Mutations in a nanobody designed against a WGR domain-containing protein

The target is a WGR domain-containing protein from Methylobacterium tardum, possibly a single domain of it. The site lies where strands meet a helix, offering a strand edge for backbone pairing and a largely hydrophobic groove. Structures and outcomes here are computed rather than measured, so every effect on binding is a prediction.

Target sequence: MQSQCVTYRVLERLDGRFDIEVTGTNGFTVQREGFTSVTEADAALRDLRAALSIRRWHLVPQGGPALA

Starting nanobody: QVQLQESGGGLVQAGGSLRLSCAASGRTSSIKNMGWFRQAPGKEREFVATINLSSGSTYYTDSVKGRFTISRDNAKNTVYLQMNSLKPDDTAVYYCAAYNLDWLVKGSEDLYDYWGQGTQVTVSS

In silico complex, binder last:
């Protein structure tokens, strides 16, 4: 089974809220908008990672230290 | 497990309307979003619309914005796709799909866990 990496980026709004967009190959896109805290975002990313791990997809920050 | 059953497809003239339904049964607490994909002959299956069942938030692919409306009836575990101003290019098999994440999933069917068998929509000129 092949592993894939998908990357996320944080898109900050002028009002201090932020959105997270996740991208991969072949037009893959997942997003969630309107985070108000890092704690909220971390919990949401943990849930997403769990769902992606079933498919052996690895969620990494865009421009992170290593790409797989 | 969750079963999804589409209905409401058929033949309609261009400019006409159809309303598709998708009823969810089984462990419906296992789904947080429901939506629609479509596949025209000779083309890849493409995302059409999705709705978050808790918040009611919706997202549409650009080609259907302003013409299609996705809605939900949580008491019936059913979502609807109201398709107005239909064009021949809307001809496709329409699939209901669902997944168990609060994230908006677009462009990738791989994260949709449950699928219906499809309903044919044909728009004649």
């Amino acid at each position: 089974m092949q592993s894939q990496c998908v990357t996320y980026r944080v898109l900050e709004r002028l009002d201090g809220r932020f959105d997270i967009e996740v991208t991969g190959t072949n037009g893959f896109t997942v997003q969630r908008e309107g985070f108000t805290s890092v704690t909220e975002a971390d919990a949401a990313l943990r849930d997403l990672r769990a769902a992606l791990s079933i498919r052996r997809w690895h969620l990494v920050p865009q421009g992170g230290p290593a790409l797989a | 497990q969750v079963q999804l059953q589409e209905s409401g497809g058929g033949l309609v003239q261009a400019g006409g309307s159809l309303r598709l339904s998708c009823a969810a049964s089984g462990r419906t607490s296992s789904i947080k979003n429901m939506g629609w994909f479509r596949q025209a002959p000779g083309k890849e299956r493409e995302f059409v619309a999705t709705i978050n069942l808790s918040s009611g938030s919706t997202y549409y692919t650009d080609s259907v914005k302003g013409r299609f409306t996705i809605s939900r009836d949580n008491a019936k575990n059913t979502v609807y796709l109201q398709m107005n101003s239909l064009k021949p290019d809307d001809t496709a098999v329409y699939y209901c799909a669902a997944y168990n994440l609060d994230w908006l999933v677009k462009g990738s069917e791989d994260l949709y866990d449950y699928w219906g068998q499809g309903t044919q929509v044909t728009v004649s000129s």

Numbering is sequential along each chain. Residues above 100 belong to the nanobody's CDR3 loop, and all others named are the target's.

In the starting model, Trp103 sits in the groove among Ile20, Val30, Gln31, Arg32, Ala44, Leu45 and Leu48. The backbones of Leu104 and Lys106 pair with Gln31 and Thr29, while Leu101 rests on the helix. Ser108, Asp110, Leu111 and Asp113 meet the region around Phe28, Arg55 and Trp57. Each step mutates the current lead, the best design so far, and is compared with it.

Step 1. D113F is predicted to be helpful. Asp113 forms a salt bridge with Arg55, whereas Phe113 lies against Ala51, Ile54 and Arg55 on the helix. Covering this partly nonpolar surface is probably worth more than the ion pair. Elsewhere, Trp103 reaches Phe35, Leu101 reaches Asp47, and Leu111 trades Arg55 and Trp57 for Ala51. The variant becomes the current lead.

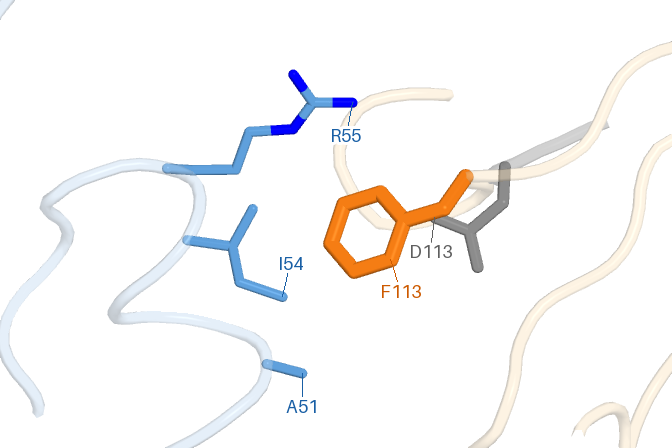
D113F beside target Ala51, Ile54 and Arg55, with the old side chain gray, the new one orange and target residues blue. Dashes in these pictures mark polar contacts in a single prediction; the text counts only contacts that most of the models share.

Step 2. L101F with L104R is strongly disfavored by the calculation. In the current lead, Leu101 touches Asp47, Leu48 and Ala51, and Leu104 pairs with and leans on Gln31. The variant cannot be placed reliably on the target, so no new contacts explain the result. It is discarded.

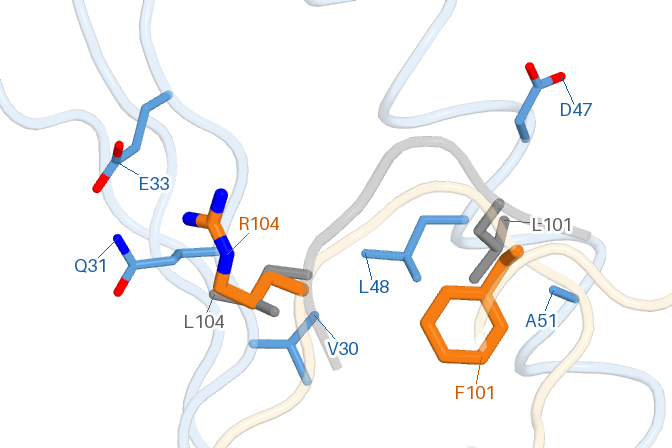
L101F and L104R with target Val30, Gln31, Glu33, Asp47, Leu48 and Ala51.

Step 3. L101F, L104R and S108T together greatly outperform the current lead in silico. Phe101 covers Leu48 and Ala51 but leaves Asp47, Arg104 keeps the backbone bond to Gln31, and Thr108 rests on Phe28 as serine did. The Asp102 backbone gains a hydrogen bond to Arg32, Leu111 exchanges Phe28 for Trp57, and Lys106 loses its Thr29 packing and Gln31 hydrogen bond. Only S108T separates this variant from step 2, so threonine matters in this background, perhaps because its branched side chain steadies the loop. All three mutations are carried forward.

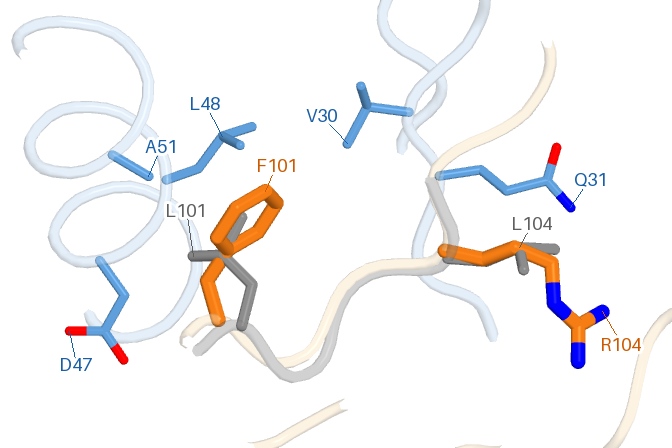
L101F and L104R with target Val30, Gln31, Asp47, Leu48 and Ala51.

Step 4. D110Q gives a predicted loss. Glutamine removes a negative charge but, like aspartate, touches Trp57 and bonds to Arg55 through its backbone. These unchanged contacts do not explain the outcome, and Asp110 stays.

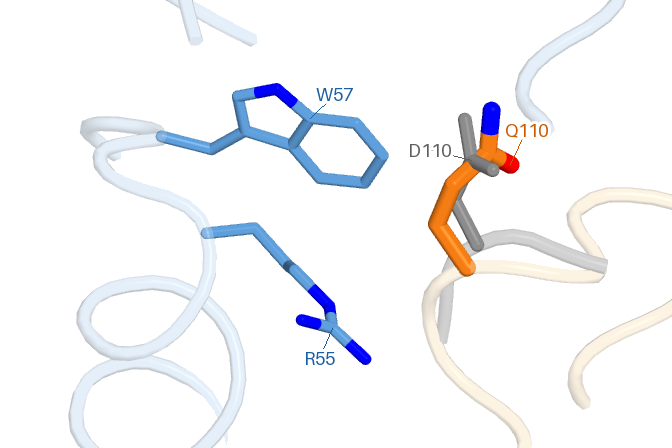
D110Q with target Arg55 and Trp57.

Step 5. The combination of W103A, D110E and F113W is predicted to be very harmful, and yields no dependable model of the complex. Alanine cannot fill the groove or replace the tryptophan's hydrogen bond to the Ala44 backbone. That is a plausible cause, although the changes near Arg55 may contribute. The current lead is kept.

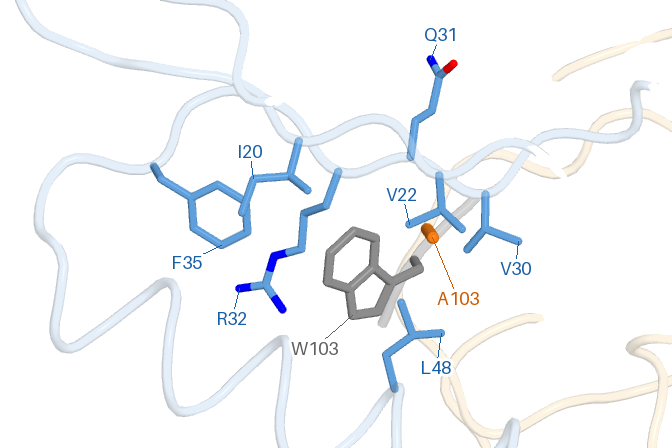
W103A laid onto the earlier design's pose, among target Ile20, Val30, Phe35 and Leu48.

Step 6. With R104N, L111K and Y112K, the design underperforms badly in silico and its position becomes uncertain. Leu111 normally lies against Leu52 and Trp57, a hydrophobic setting likely to suit lysine poorly. Tyr112 only grazes Arg55, but lysine there would bring like charges together. Any role of R104N, at the strand pairing, cannot be separated, and none of the three is retained.

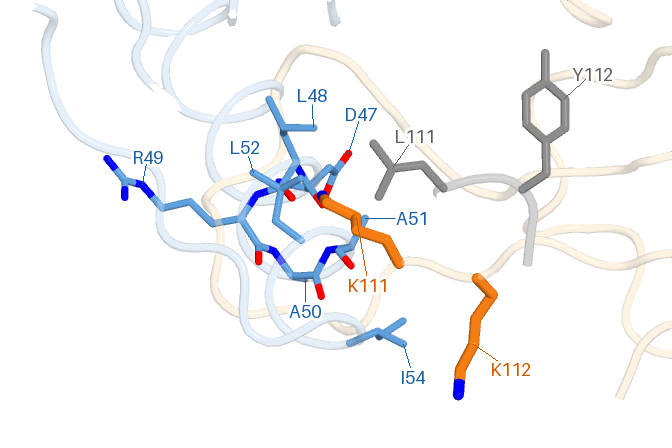
L111K and Y112K laid onto the earlier design's pose, near target Leu48, Ala51, Leu52 and Ile54.

Step 7. D110E plus F113S produces a large predicted loss. Glu110 preserves the contacts with Arg55 and Trp57, but Ser113 leaves Ala51 and Ile54 and scarcely reaches Arg55. Trp103 also loses Phe35, while Lys106 regains its hydrogen bond to Gln31. Uncovering the helix is the likelier cause, though neither mutation is tested alone. The pair is dropped.

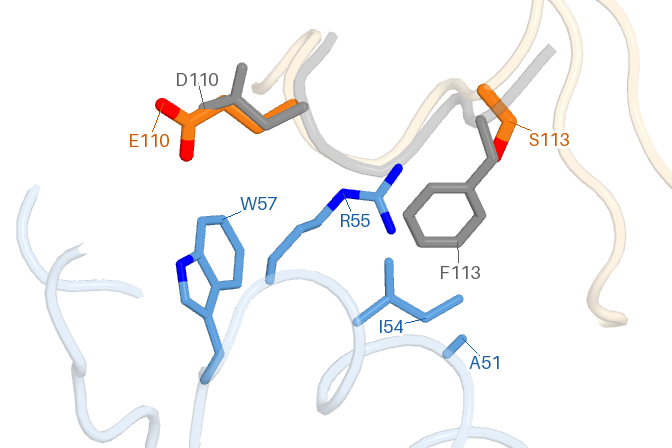
D110E and F113S with target Ala51, Ile54, Arg55 and Trp57.

Step 8. The calculation strongly disfavors D102W, R104H and G107D together, and finds no convincing placement. The mutations put a bulky ring where Asp102 meets Arg32, alter the residue paired with Gln31, and add a charged side chain where Gly107 brushes Phe28. Any of these could unsettle the loop, and the current lead stands.

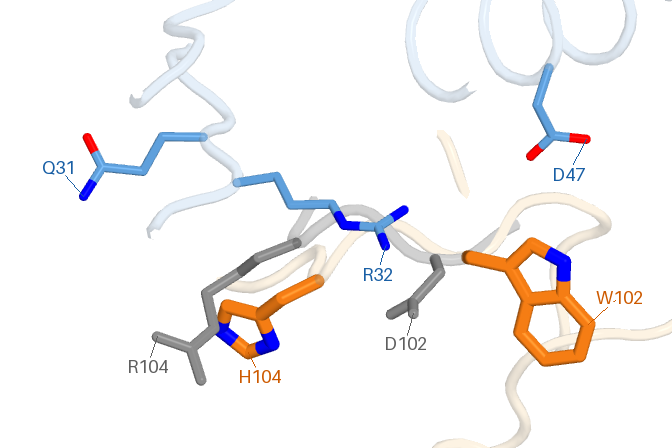
R104H and D102W with target Gln31, Arg32 and Asp47.

Step 9. K106V with D110K gives a predicted gain. Val106 keeps the backbone bond to Thr29, and Lys110 keeps both the backbone bond to Arg55 and the contact with Trp57. The difference appears at Arg104, which now also packs against Gln31 and makes a further hydrogen bond to it. Valine's preference for strands may help, but credit cannot be divided between the mutations. Both enter the current lead.

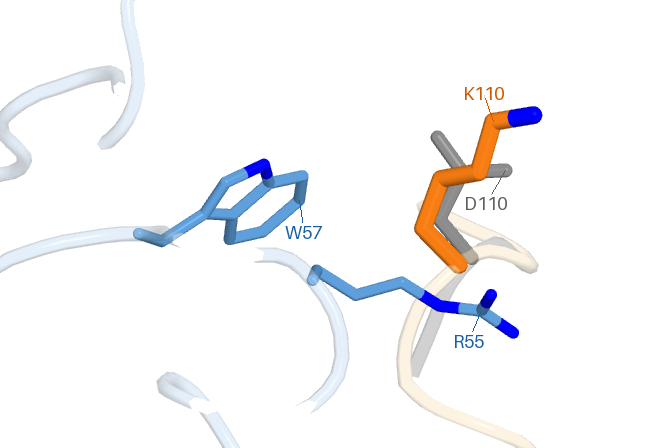
D110K with target Arg55 and Trp57.

Step 10. F101I and R104H are predicted to be very harmful in combination. Ile101 touches Asp47 and Ala51 but gives up Leu48. His104 retains only the backbone bond to Gln31, losing arginine's other contacts there and its salt bridge with Glu33. Histidine is shorter and usually uncharged, which may account for this, although poorer coverage of the helix could matter too. Neither is adopted.

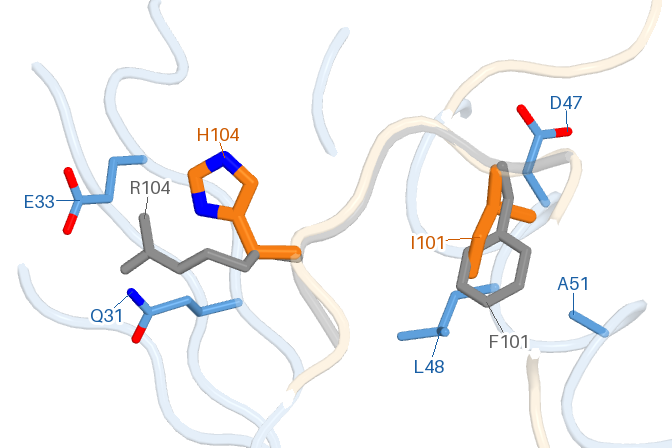
R104H and F101I with target Gln31, Glu33, Asp47, Leu48 and Ala51.

Step 11. Combining V106R, T108L and F113I brings a large predicted loss, with no trustworthy pose. The mutations alter the residue paired with Thr29, enlarge the one against Phe28, and remove the ring from Ala51, Ile54 and Arg55. Steps 1 and 3 suggest that positions 113 and 108 are sensitive, but the cause is unresolved. The variant is set aside.

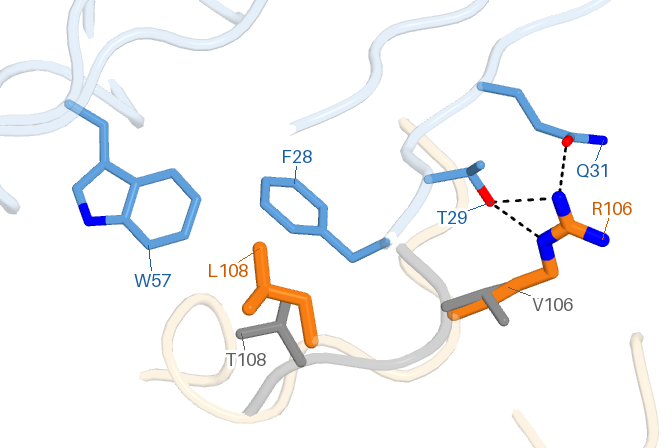
V106R and T108L with target Phe28, Thr29, Gln31 and Trp57.

Step 12. The R104Y and V105N variant substantially underperforms the current lead in silico and is not kept. Its placement is uncertain, so new contacts cannot be read. Tyrosine cannot form arginine's salt bridge with Glu33, and asparagine is a polar substitute for a valine that lies against Val30. Either change might weaken the fit along the strand.

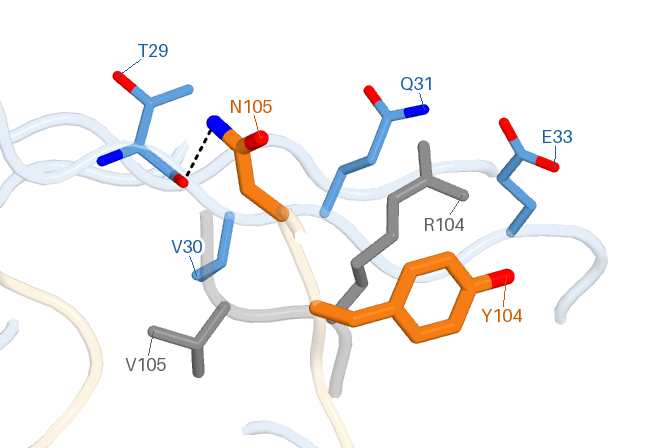
R104Y and V105N with target Thr29, Val30, Gln31 and Glu33.

Step 13. R104S with G107L is heavily disfavored by the calculation, leaving no reliable model of the complex. Serine lacks arginine's reach and charge beside Gln31 and Glu33. Leucine adds bulk near Phe28, where the loop may need glycine's flexibility. Both mutations are discarded.

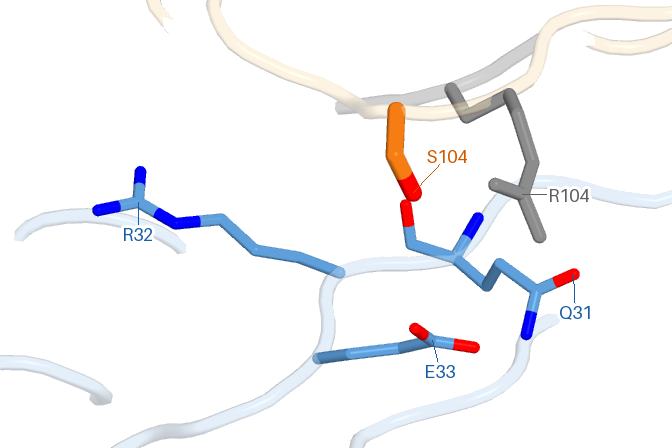
R104S laid onto the earlier design's pose, beside target Gln31, Arg32 and Glu33.

Step 14. A large predicted loss follows R104Q, V106P and L111V, and the nanobody has no well-defined position. Glutamine removes the charge facing Glu33, proline has no backbone NH to offer in pairing with Thr29, and valine shortens the reach toward Leu52 and Trp57. Each is a possible cause. The current lead is unchanged.

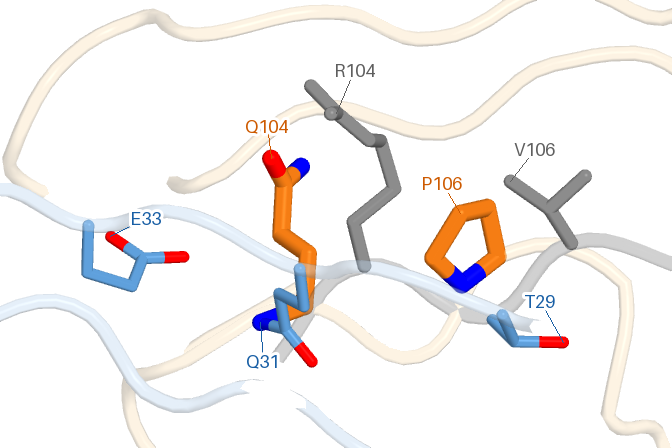
R104Q and V106P with target Thr29, Gln31 and Glu33.

Step 15. F101Y, K110L and L111Y are together predicted to be very harmful, and no credible pose emerges. The tyrosines bring hydroxyl groups to hydrophobic contacts, at Leu48 and Ala51 for position 101 and at Leu52 and Trp57 for position 111, where crowding is also possible. The effect of leucine at 110, beside Trp57, is unknown. None is carried forward.

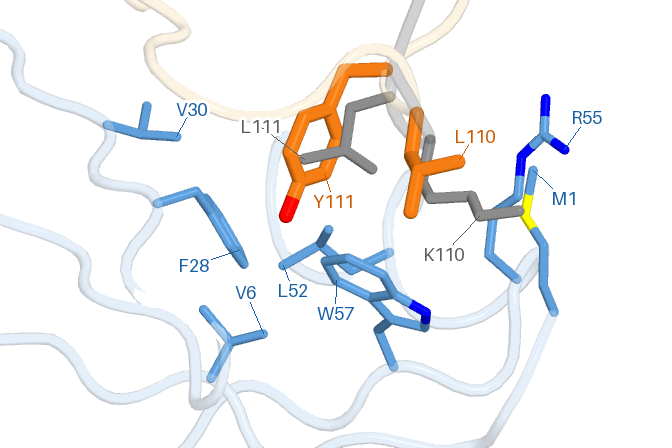
L111Y and K110L with target Phe28, Val30, Leu52, Arg55 and Trp57.

Step 16. W103F underperforms in silico. Phenylalanine still occupies the groove, but it no longer reaches Phe35 or Leu45 and has no ring NH to bond to the Ala44 backbone. Asp102 also loses its backbone bond to Arg32. The groove appears to need both the size and the hydrogen-bond donor of tryptophan, which is retained.

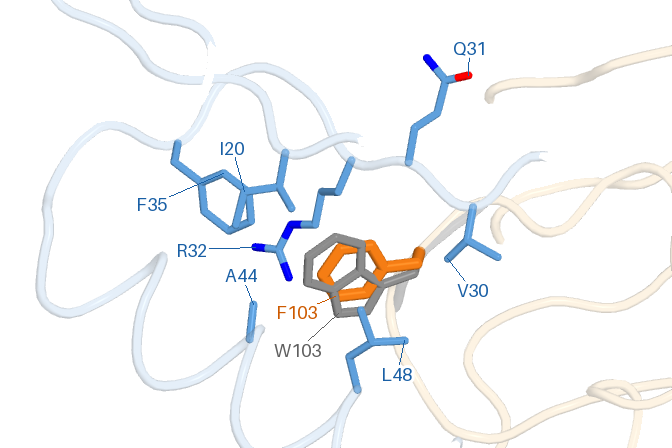
W103F among target Ile20, Val30, Gln31, Arg32, Phe35, Ala44 and Leu48.

Step 17. V106R is predicted to be harmless, with essentially no change. The bond to Thr29 persists, although Arg104 stops packing against Gln31. Position 106 seems to work mainly through its backbone, which suggests that the loss in step 11 owes more to the other mutations. Val106 stays.

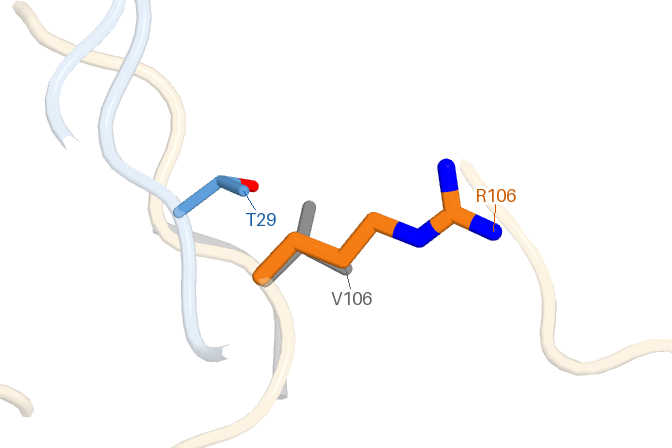
V106R with target Thr29.

Step 18. F113D, a return to the starting residue, is disfavored by the calculation. The salt bridge with Arg55 comes back at the cost of packing on Ala51, Ile54 and Arg55. The backbone bonds of Asp102 to Arg32 and Lys110 to Arg55 disappear, as does the Trp103 contact with Phe35. As in step 1, the ring appears more valuable than the ion pair, and Phe113 stays.

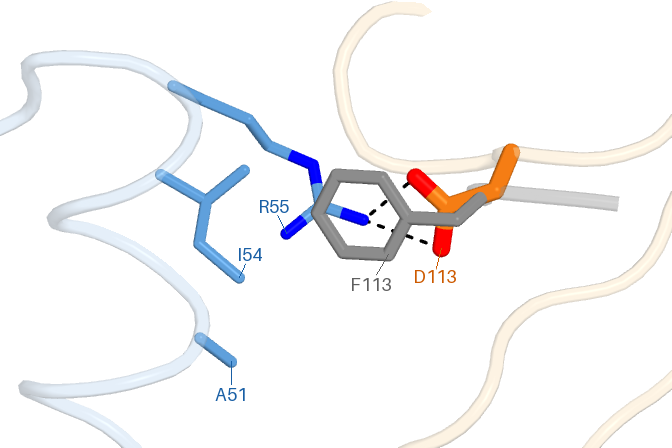
F113D with target Ala51, Ile54 and Arg55.

The best design is that of step 9, carrying L101F, L104R, K106V, S108T, D110K and D113F. It far outperforms the starting nanobody in silico, and its interface is modeled with confidence.

Final nanobody: QVQLQESGGGLVQAGGSLRLSCAASGRTSSIKNMGWFRQAPGKEREFVATINLSSGSTYYTDSVKGRFTISRDNAKNTVYLQMNSLKPDDTAVYYCAAYNFDWRVVGTEKLYFYWGQGTQVTVSS

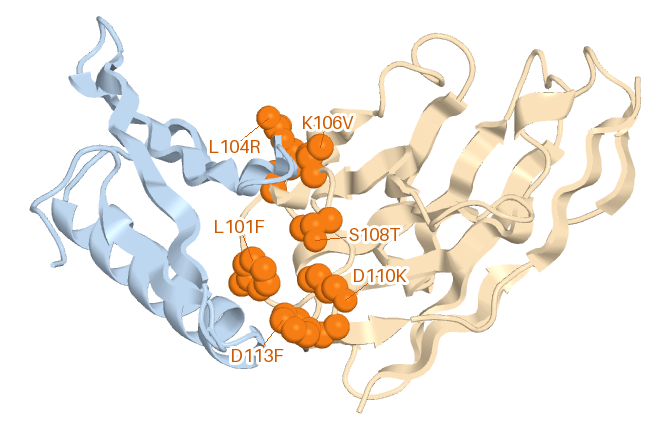
The final complex, with the target pale blue, the nanobody pale orange and side chains that differ from the start as orange spheres.

For this target, the predictions favor a loop that fills the groove, pairs with the strand edge and covers the helix. Tryptophan at 103 fills the groove and bonds to the Ala44 backbone, while phenylalanine at 113 covers Ala51, Ile54 and Arg55. Both preferences are supported by single mutations. Threonine at 108, against Phe28, is favored over serine alongside Phe101 and Arg104. Positions 104 and 106 supply the backbone pairing with Gln31 and Thr29, and 106 accepts valine or arginine.

Other preferences rest on combined mutations and are less certain. The best model uses hydrophobic side chains at Phe101 (on Leu48 and Ala51), Val105 (on Val30) and Leu111 (on Leu52 and Trp57). Its charges are complementary where Asp102 meets Arg32 and Arg104 meets Glu33, and Lys110 rests on Trp57 while bonding to Arg55 through its backbone.

The predictions argue against shrinking Trp103, placing a small polar or acidic residue at 113, or exchanging Asp110 for glutamine. Replacing Arg104, Leu111 or Gly107, or putting proline at 106, also warrants caution, since every such variant gives a large predicted loss, though always in company with other mutations.